Sequence Changes in a Minibinder Against a Bacteroidota Glyoxalase

The target is a glyoxalase from Bacteroidota, possibly one domain of the full protein: MNMKVNGILESALYFDDIEEAASFYKNLFDFETLIQNERLIALNIADKQVLLLFKKESSLSPITLPGGGIIPPHDGSGPVHIAFSISSDSYDDWLTRLANHHIETESTVEFNEGRSIYFRDPGNHLVELATPGIWKGLD
The starting design, a 79-residue minibinder, serves as the first reference: QEDDEELTEEDVRIVYRLMERLKQSGVSEEIRRQIDQFERNLNKALAKGNEQMVRTLIVLFYEVFADAFSNEDFQFLFQ

The two are predicted to dock like this:
């Protein structure tokens, strides 16, 4: 009964300039900063998940936590892909918001019962906004 | 860990004490602002009963500020 995950808690994206990346995500999505330093900026997604914006090549050594726990090294490059869910009735509002923020919509897709909007962030990562219905059986 | 809520309460207490030590240590205004921002976020998660976010914030705090504390700071707080 206790061998189930509860979902994705954190997603990590890597950038050369994390202040620029944070400005992009905060201005577009109204995410709030949870905590930051020179190496990472953590953004709150709907009080449920965390978007971690890491400076590239800044986590290549382990971090020892109080009590002796170790966070192993990690890094990433791009472009990679991330998707955020949106409601079906907000789809057109998101197209308008992207235009108002001067963000080019690179593609839109209709698949199954859902729709997706694709664009790029400052690190050239592929960002998707997806309504329900893209994945059968998922809300 | 069967006592996740009890451990979280202990870790929350420790994090508040660490934040106070950081603010008293003469950190820059930027770092102080970042600590105050984090404290507001922790307070908000606690007030909402969002235990998963609280635990996430605790780990993030340590990850961000691990280098700011000496071994003496950690020994004091974990005794």
């Amino acid at each position: 009964m206790n061998m189930k995950v509860n979902g994705i808690l954190e997603s990590a994206l890597y950038f050369d300039d994390i202040e620029e990346a944070a400005s992009f995500y905060k201005n577009l999505f109204d995410f709030e900063t949870l905590i930051q330093n020179e190496r990472l900026i953590a953004l709150n997604i709907a009080d449920k998940q965390v978007l971690l914006l890491f400076k590239k090549e800044s986590s290549l050594s382990p971090i020892t936590l109080p009590g002796g726990g170790i966070i192993p090294p990690h890094d990433g490059s791009g472009p990679v892909h991330i998707a955020f869910s949106i409601s079906s009735d907000s789809y057109d509002d998101w197209l308008t918001r992207l235009a108002n923020h001067h963000i080019e919509t690179e593609s839109t897709v209709e698949f199954n019962e859902g729709r997706s909007i694709y664009f790029r962030d400052p690190g050239n990562h592929l960002v998707e906004l997806a309504t329900p219905g893209i994945w059968k059986g998922l809300d | 860990q069967e006592d996740d809520e009890e451990l979280t309460e202990e870790d929350v207490r420790i994090v508040y004490r660490l934040m106070e030590r950081l603010k008293q240590s003469g950190v820059s205004e930027e770092i102080r602002r970042q600590i105050d921002q984090f404290e507001r976020n922790l307070n908000k998660a606690l007030a909402k009963g969002n235990e998963q976010m609280v635990r996430t914030l605790i780990v993030l705090f340590y990850e961000v500020f691990a280098d700011a504390f000496s071994n003496e700071d950690f020994q004091f707080l974990f005794q």
Structures and binding effects alike are computed here; none has been measured.

Trial 1. Four replacements enter together: leucine in place of Phe38 on binder helix 2, alanine in place of Leu60 and methionine in place of Phe61 on helix 3, and glycine in place of Phe74 on helix 4. In the reference, Phe38, Leu60 and Phe61 pack on target Ile35, Leu60 also reaches Ala42, and Phe74 packs on Pro66. What the four do to binding, relative to the reference, is reduce it greatly, by prediction. The model no longer places the binder with confidence, so no new contacts can be read. A likely reason is the loss of hydrophobic bulk, though the shares of the four cannot be separated. The reference stands.

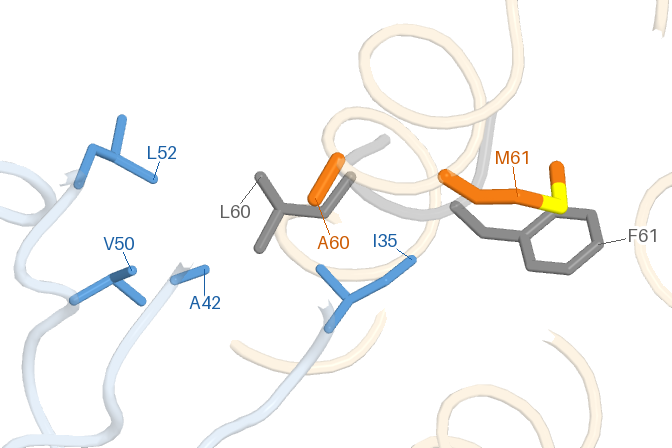
Alanine in place of Leu60 and methionine in place of Phe61, with old side chains in gray, new ones in orange and target residues, including Ile35 and Ala42, in blue. Here and below, any dashes link polar atoms that lie close in one sampled model; some don't hold up in repeat predictions, and the text doesn't count them.

Trial 2. Proline replaces Val64 and lysine replaces Phe65, neighbors on helix 3. Val64 packs on target Ile35 and Asn37 and makes a hydrogen bond to Asn37 through its own backbone; Phe65 packs on Ile35. Taken together, the two replacements appear to disfavor binding strongly in the predictions. The variant has no reliable placement on the target. Proline tends to disrupt helices, and lysine brings charge to a greasy contact; either could be responsible. The reference is unchanged.

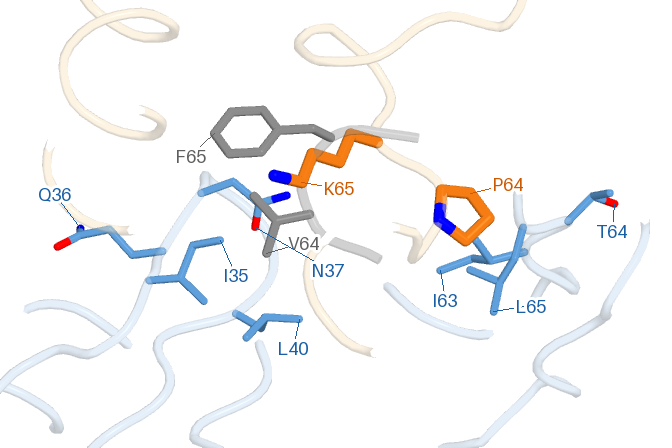
Proline in place of Val64 and lysine in place of Phe65, laid onto the earlier design's pose, with target Ile35, Asn37 and neighboring residues.

Trial 3. Alanine replaces Met53 and valine replaces Ala66, both on helix 3. Met53 packs on target Asp47 and Val50, while Ala66 only grazes Ile63 and Thr64. As for this pair, the binder ends up binding far worse, according to the model. Its position on the target becomes uncertain. Alanine is too short to fill the space of methionine, which may matter here, but the added bulk at position 66 is an equally open explanation. The reference stays.

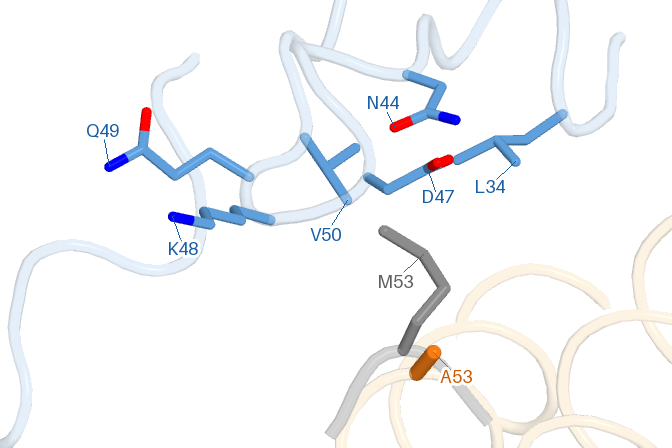
Alanine in place of Met53, with target Asp47, Val50 and neighboring residues.

Trial 4. On helix 2, tyrosine replaces Phe38 and another tyrosine replaces Lys48; on helix 3, valine replaces Tyr62 and isoleucine replaces Glu63. Phe38 packs on target Ile35, Lys48 forms a salt bridge with Asp47, and Tyr62 packs on Leu65 and Pro66. Glu63 packs on Arg39, Leu40 and Ile71 and forms a salt bridge with Arg39. After these replacements, the binder likely binds more loosely, a plain predicted loss. Tyr38 still packs on Ile35, but Tyr48 has no steady contact, Val62 keeps only Leu65, and Ile63 keeps only Ile71. Two salt bridges disappear with the charged side chains, a probable contribution to the loss. The reference is kept.

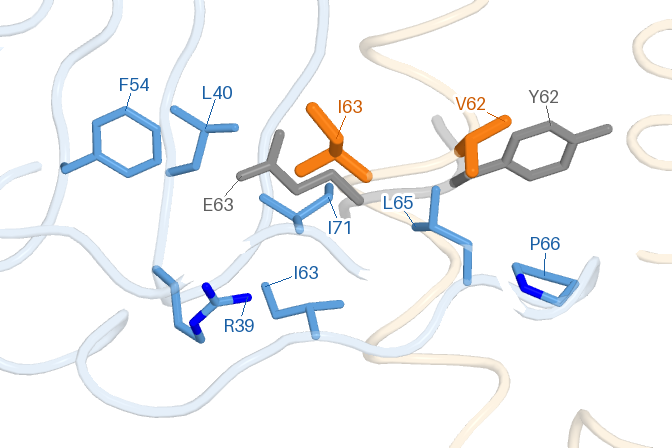
Isoleucine in place of Glu63 and valine in place of Tyr62, with target Arg39, Leu65, Pro66, Ile71 and neighboring residues.

Trial 5. Arginine replaces Val64 alone. The valine, on helix 3, packs on target Ile35 and Asn37, with its backbone hydrogen-bonded to Asn37. Against the target, the Arg64 form is predicted to perform far worse than the reference. No dependable binding arrangement emerges. Since nothing else changes, the effect belongs to this position: a long, charged side chain probably suits neither the space nor the hydrophobic surroundings. The reference remains in place.

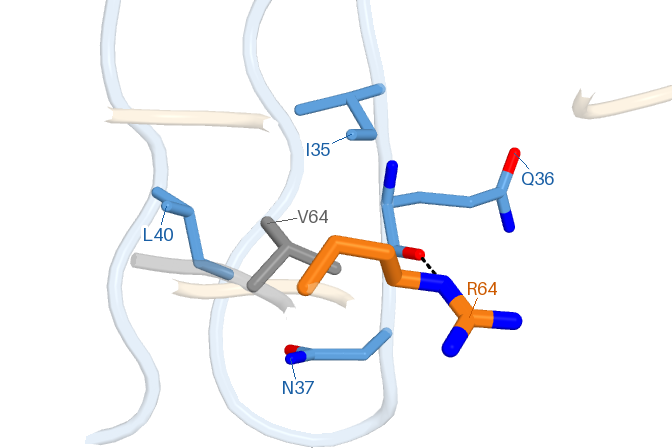
Arginine in place of Val64, with target Ile35, Gln36, Asn37 and Leu40.

Trial 6. Three replacements fall on helix 3: glutamate for Leu57, aspartate for Glu63 and isoleucine for Val64. A fourth, on helix 4, puts glutamine in place of Phe74. Leu57 packs on target Leu34, Glu63 is paired with Arg39, Val64 contacts Ile35 and Asn37, and Phe74 packs on Pro66. Standing of this set against the reference: it underperforms by a wide margin in the predictions. The modelled placement is not trustworthy enough to show new contacts. Glutamate at position 57 would set a charge against hydrophobic Leu34, one plausible cause among four changes. The reference is retained.

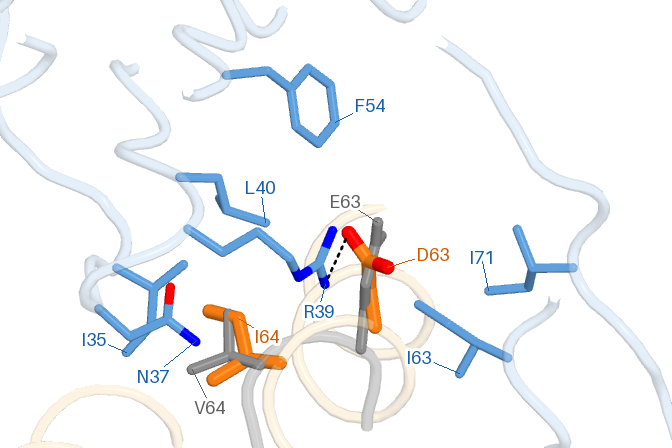
Aspartate in place of Glu63 and isoleucine in place of Val64, with target Ile35, Asn37, Arg39 and neighboring residues.

Trial 7. Isoleucine replaces Met19 on helix 1, and glutamate replaces Gln37 on helix 2. Met19 has no steady target contact; Gln37 packs on target Thr33. What the pair does to binding, relative to the reference, is improve it, by prediction. Ile19 still touches nothing on the target, while Glu37 keeps Thr33 and adds a hydrogen bond to Gln36. That bond may help, but the pair was not separated. This variant becomes the reference.

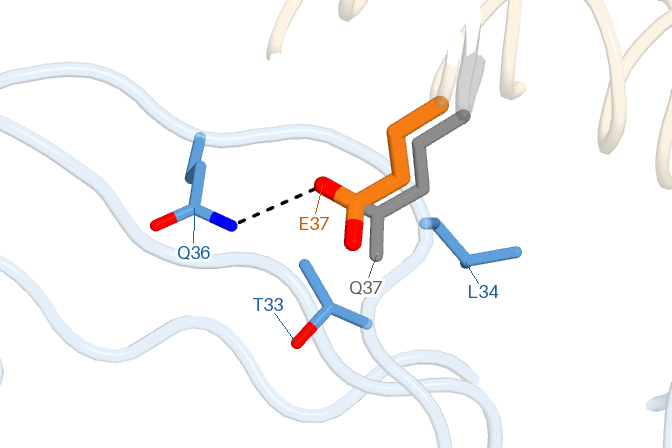
Glutamate in place of Gln37, with target Thr33, Leu34 and Gln36.

Trial 8. Threonine replaces Glu37 and glutamate replaces Phe38 on helix 2; serine replaces Ala66 on helix 3 and Phe74 on helix 4. Glu37 contacts target Thr33 and Gln36, Phe38 packs on Ile35, Ala66 lies at the margin near Ile63, and Phe74 packs on Pro66. Taken as a set, these replacements appear to disfavor binding strongly, as modelled. The binder loses any well-defined seat on the target. A charged side chain facing Ile35 is a likely problem, though not an isolated one. The reference does not change.

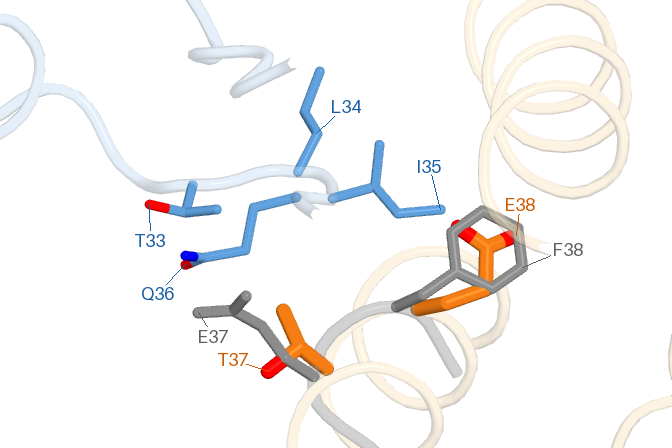
Threonine in place of Glu37 and glutamate in place of Phe38, with target Thr33, Leu34, Ile35 and Gln36.

Trial 9. Phenylalanine replaces Tyr16 on helix 1, where there is no steady target contact, and valine replaces Asn41 on helix 2. The Asn41 side chain hydrogen-bonds to the backbone of target Thr33 and Leu34 and also packs on Leu34. As for this pair, the binder ends up binding far worse in the prediction. Val41 still packs on Leu34, but it cannot make the hydrogen bonds, which probably weighs heavily. Glu37 also loses its contacts with Thr33 and Gln36, while binder Lys44 gains a salt bridge with Glu32. The reference holds.

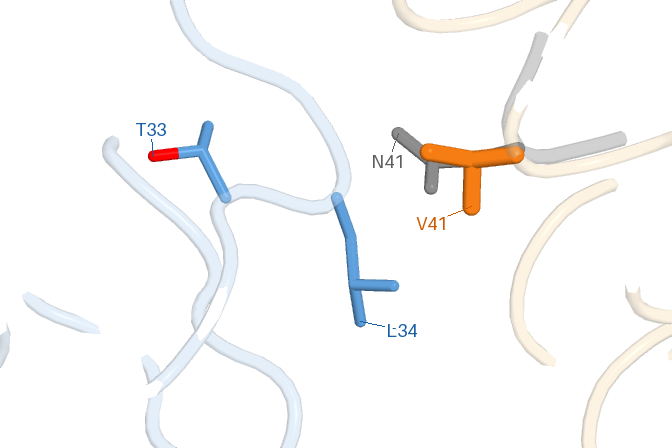
Valine in place of Asn41, with target Thr33 and Leu34.

Trial 10. Isoleucine replaces Leu60 alone, on helix 3, where the leucine packs on target Ile35. After this replacement, the binder likely binds far more loosely, according to the model. Its docking is no longer defined. The two side chains are equally hydrophobic and of equal size, so the difference presumably lies in their shape. The reference is not replaced.

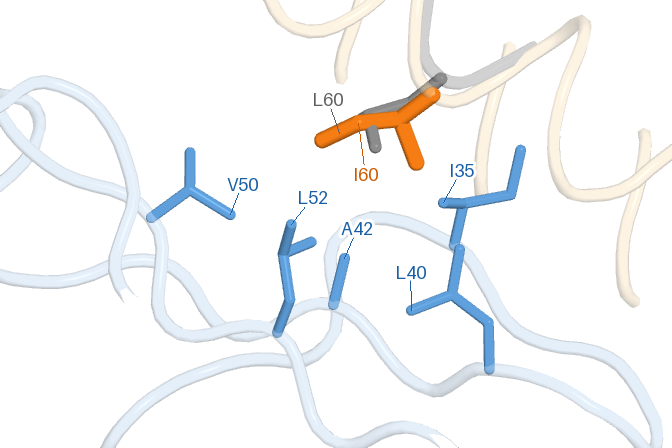
Isoleucine in place of Leu60, with target Ile35, Ala42 and neighboring residues.

Trial 11. Glutamine replaces Glu37, restoring the starting residue, and histidine replaces Val64. Glu37 packs on target Thr33 and hydrogen-bonds to Gln36; Val64 contacts Ile35 and Asn37. Against the target, this form is predicted to perform far worse than the reference. The model finds no convincing pose. Histidine is larger and more polar than valine, a probable cause, although glutamine may add to the loss. The reference carries on.

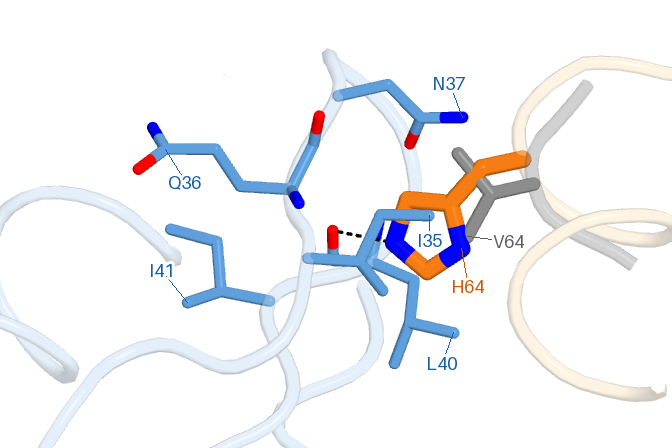
Histidine in place of Val64, with target Ile35, Asn37 and neighboring residues.

Trial 12. Tyrosine replaces Val64 alone, at the same helix 3 contact with target Ile35 and Asn37. Standing of the Tyr64 variant against the reference: it underperforms by a wide margin, as computed. Again the placement is too uncertain to interpret. Tyrosine is much bulkier than valine, and the space here may not admit it. The reference stays as it is.

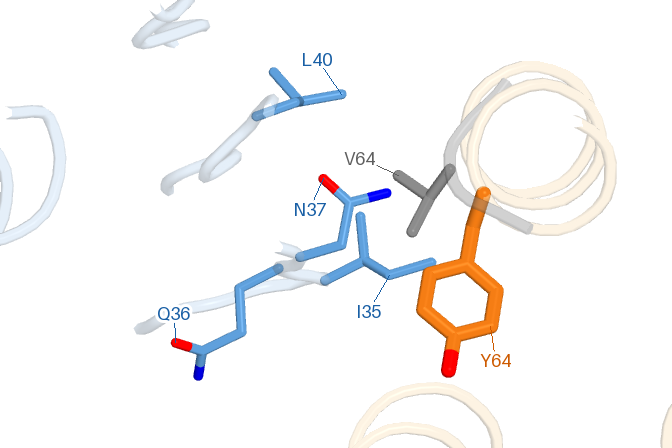
Tyrosine in place of Val64, with target Ile35, Gln36, Asn37 and Leu40.

Trial 13. Phenylalanine replaces Ala45 alone, on helix 2, where the alanine has no steady target contact. What the Phe45 variant does to binding, relative to the reference, is improve it, by prediction. Phe45 packs on target Leu34 and Asp47. Elsewhere, binder Lys44 gains a salt bridge with Asp47 and Met53 packs on Lys48, while Glu63 loses Leu40. The large aromatic ring probably adds hydrophobic contact that alanine is too small to provide. The variant is carried forward as the reference.

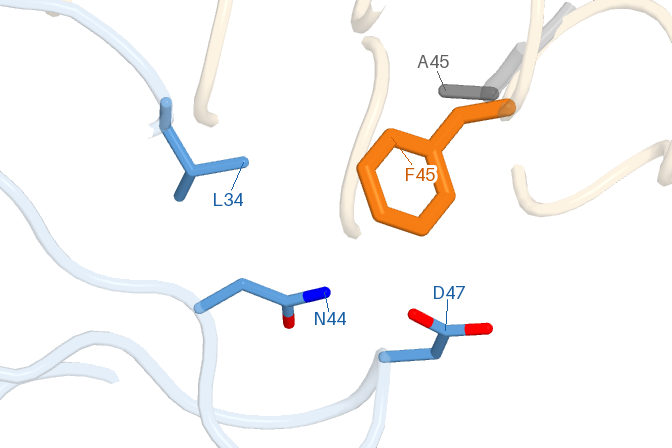
Phenylalanine in place of Ala45, with target Leu34, Asn44 and Asp47.

Trial 14. On helix 2, lysine replaces Glu30, histidine replaces Gln34 and arginine replaces Lys44; on helix 3, arginine replaces Val59. Glu30 and Val59 have no steady target contact, Gln34 packs on target Gln36, and Lys44 pairs with Asp47. Taken together, the four appear to favor binding, in the predictions. Lys30 forms salt bridges with Glu19 and Glu38, and Arg59 forms one with Glu10. His34 and Arg44 keep the contacts of their predecessors; Phe61 regains Ile35 as Phe65 loses it. New positive charges opposite target acids offer a likely reason, with no single replacement isolated. This variant is the new reference.

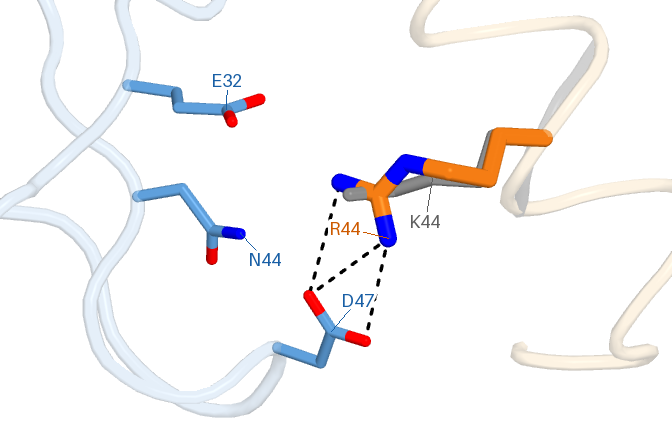
Arginine in place of Lys44, with target Glu32, Asn44 and Asp47.

Trial 15. Glycine replaces Glu37 and arginine replaces Phe38, side by side on helix 2. Glu37 contacts target Thr33 and Gln36, and Phe38 packs on Ile35. As for this pair, the binder ends up binding far worse, according to the model. Gly37 has no steady contact, while Arg38 still packs on Ile35. Val64 loses its backbone hydrogen bond to Asn37; binder Asp67 gains one to Asn37 and a salt bridge with Arg39. These gains evidently do not compensate, perhaps because arginine puts charge against a hydrophobic residue. The reference is kept.

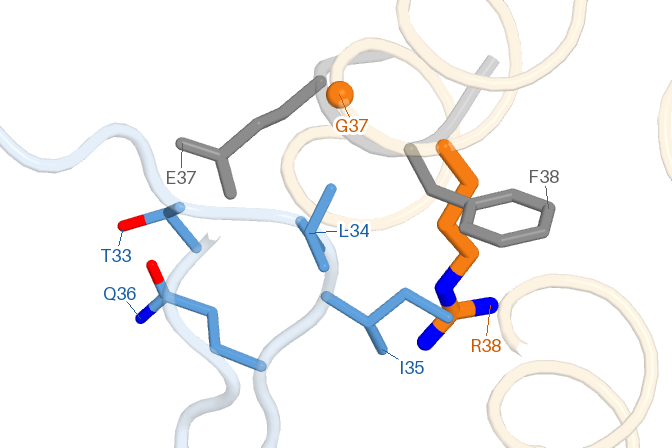
Arginine in place of Phe38 and glycine in place of Glu37, with target Thr33, Leu34, Ile35 and Gln36.

Trial 16. Glutamine replaces Asp11 on helix 1, and threonine replaces Ile31 on helix 2. Neither original residue has a steady target contact. After these replacements, the binder likely binds about as before. The new residues touch nothing on the target either, which fits the lack of a predicted effect. The reference is not updated.

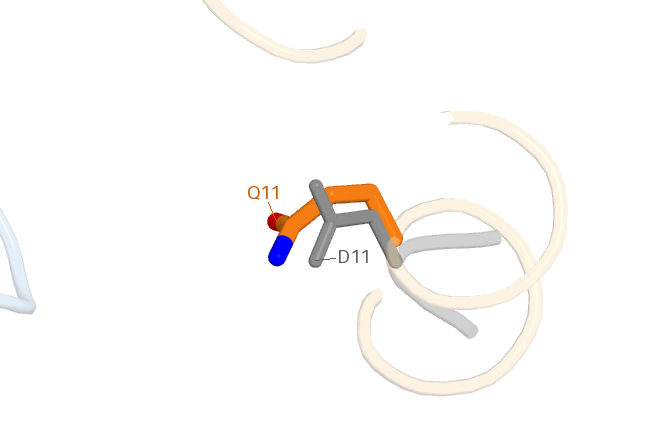
Glutamine in place of Asp11, with no target residue close enough to be drawn.

Trial 17. Valine replaces Thr56 alone, on helix 3, where the threonine comes only marginally near target Leu9, Glu10 and Val50. Against the target, the Val56 form is predicted to perform on a par with the reference. Val56 packs on Leu9, but the two side chains are similar in size, so the gain in contact is probably minor. The reference remains.

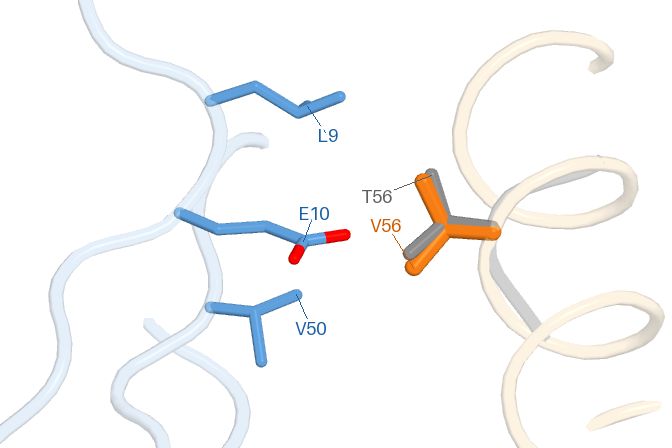
Valine in place of Thr56, with target Leu9, Glu10 and Val50.

Trial 18. Aspartate replaces Glu37 on helix 2, and valine replaces Leu57 on helix 3. Glu37 packs on target Thr33 and hydrogen-bonds to Gln36; Leu57 packs on Leu34. Standing of this pair against the reference: it matches it, as computed. Asp37 merely skims Leu34, and Val57 still packs there. Asn41 loses its bond to the Leu34 backbone, Met53 loses Val50 and Leu60 loses Ile35, whereas His34 gains a hydrogen bond to Gln36. That gain may offset some losses, but the contacts do not fully explain the even result. The reference is unchanged.

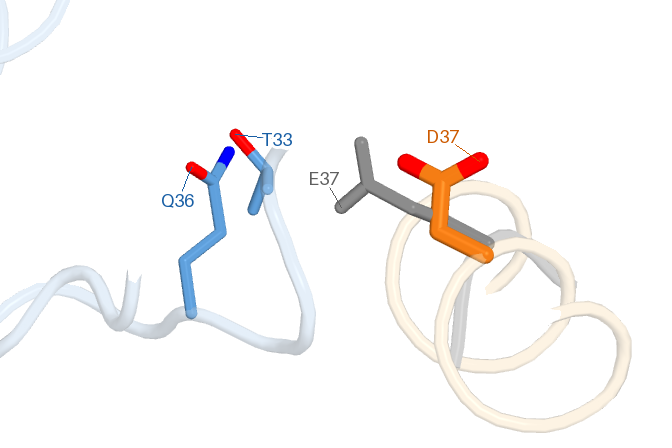
Aspartate in place of Glu37, with target Thr33 and Gln36.

The overall best is the variant from trial 14, predicted to bind far better than the starting design: QEDDEELTEEDVRIVYRLIERLKQSGVSEKIRRHIDEFERNLNRFLAKGNEQMVRTLIRLFYEVFADAFSNEDFQFLFQ

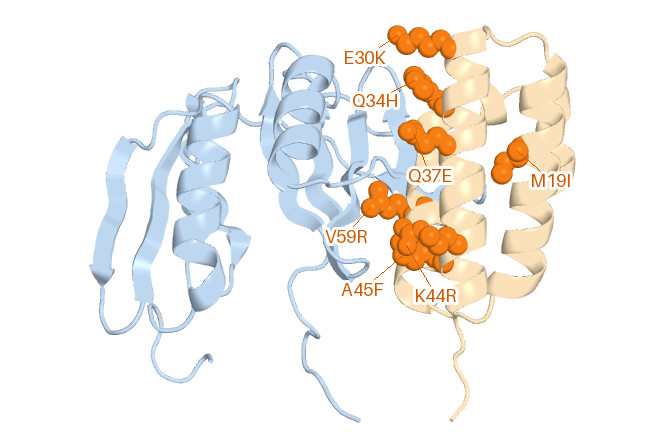
The whole final complex, with the target in pale blue, the binder in pale orange and the side chains that differ from the start as orange spheres.

The predictions favor a binder that meets target Leu34 and Ile35 with well-fitted hydrophobic side chains. Position 64 is the clearest case: arginine and tyrosine each fail there alone, and every other tested replacement accompanies a large loss, so valine is best kept. Leu60 is similarly strict, since even isoleucine is unfavorable. Phe38 should probably stay aromatic and uncharged, though it was never tested alone. Phe45 is a gain in its own right. Position 57 seems to accept valine as well as leucine.

Polar groups need partners. Asn41 appears valuable for its bonds to the target backbone, with some doubt because Tyr16 changed too. Target acids Glu10, Glu19, Glu38 and Asp47 favor lysine or arginine opposite them, as at positions 59, 30 and 44, while Arg39 favors an acid such as Glu63. Glu37 is useful but perhaps not essential, given the even result with aspartate.

What to avoid is charge against Ile35, proline or added bulk at position 64, and trimming several hydrophobic contacts at once. The roles of Met53, Ala66 and Phe74 remain unresolved, because their replacements always came with others. Positions 11, 31 and 56 tolerate the changes tried and offer little predicted gain.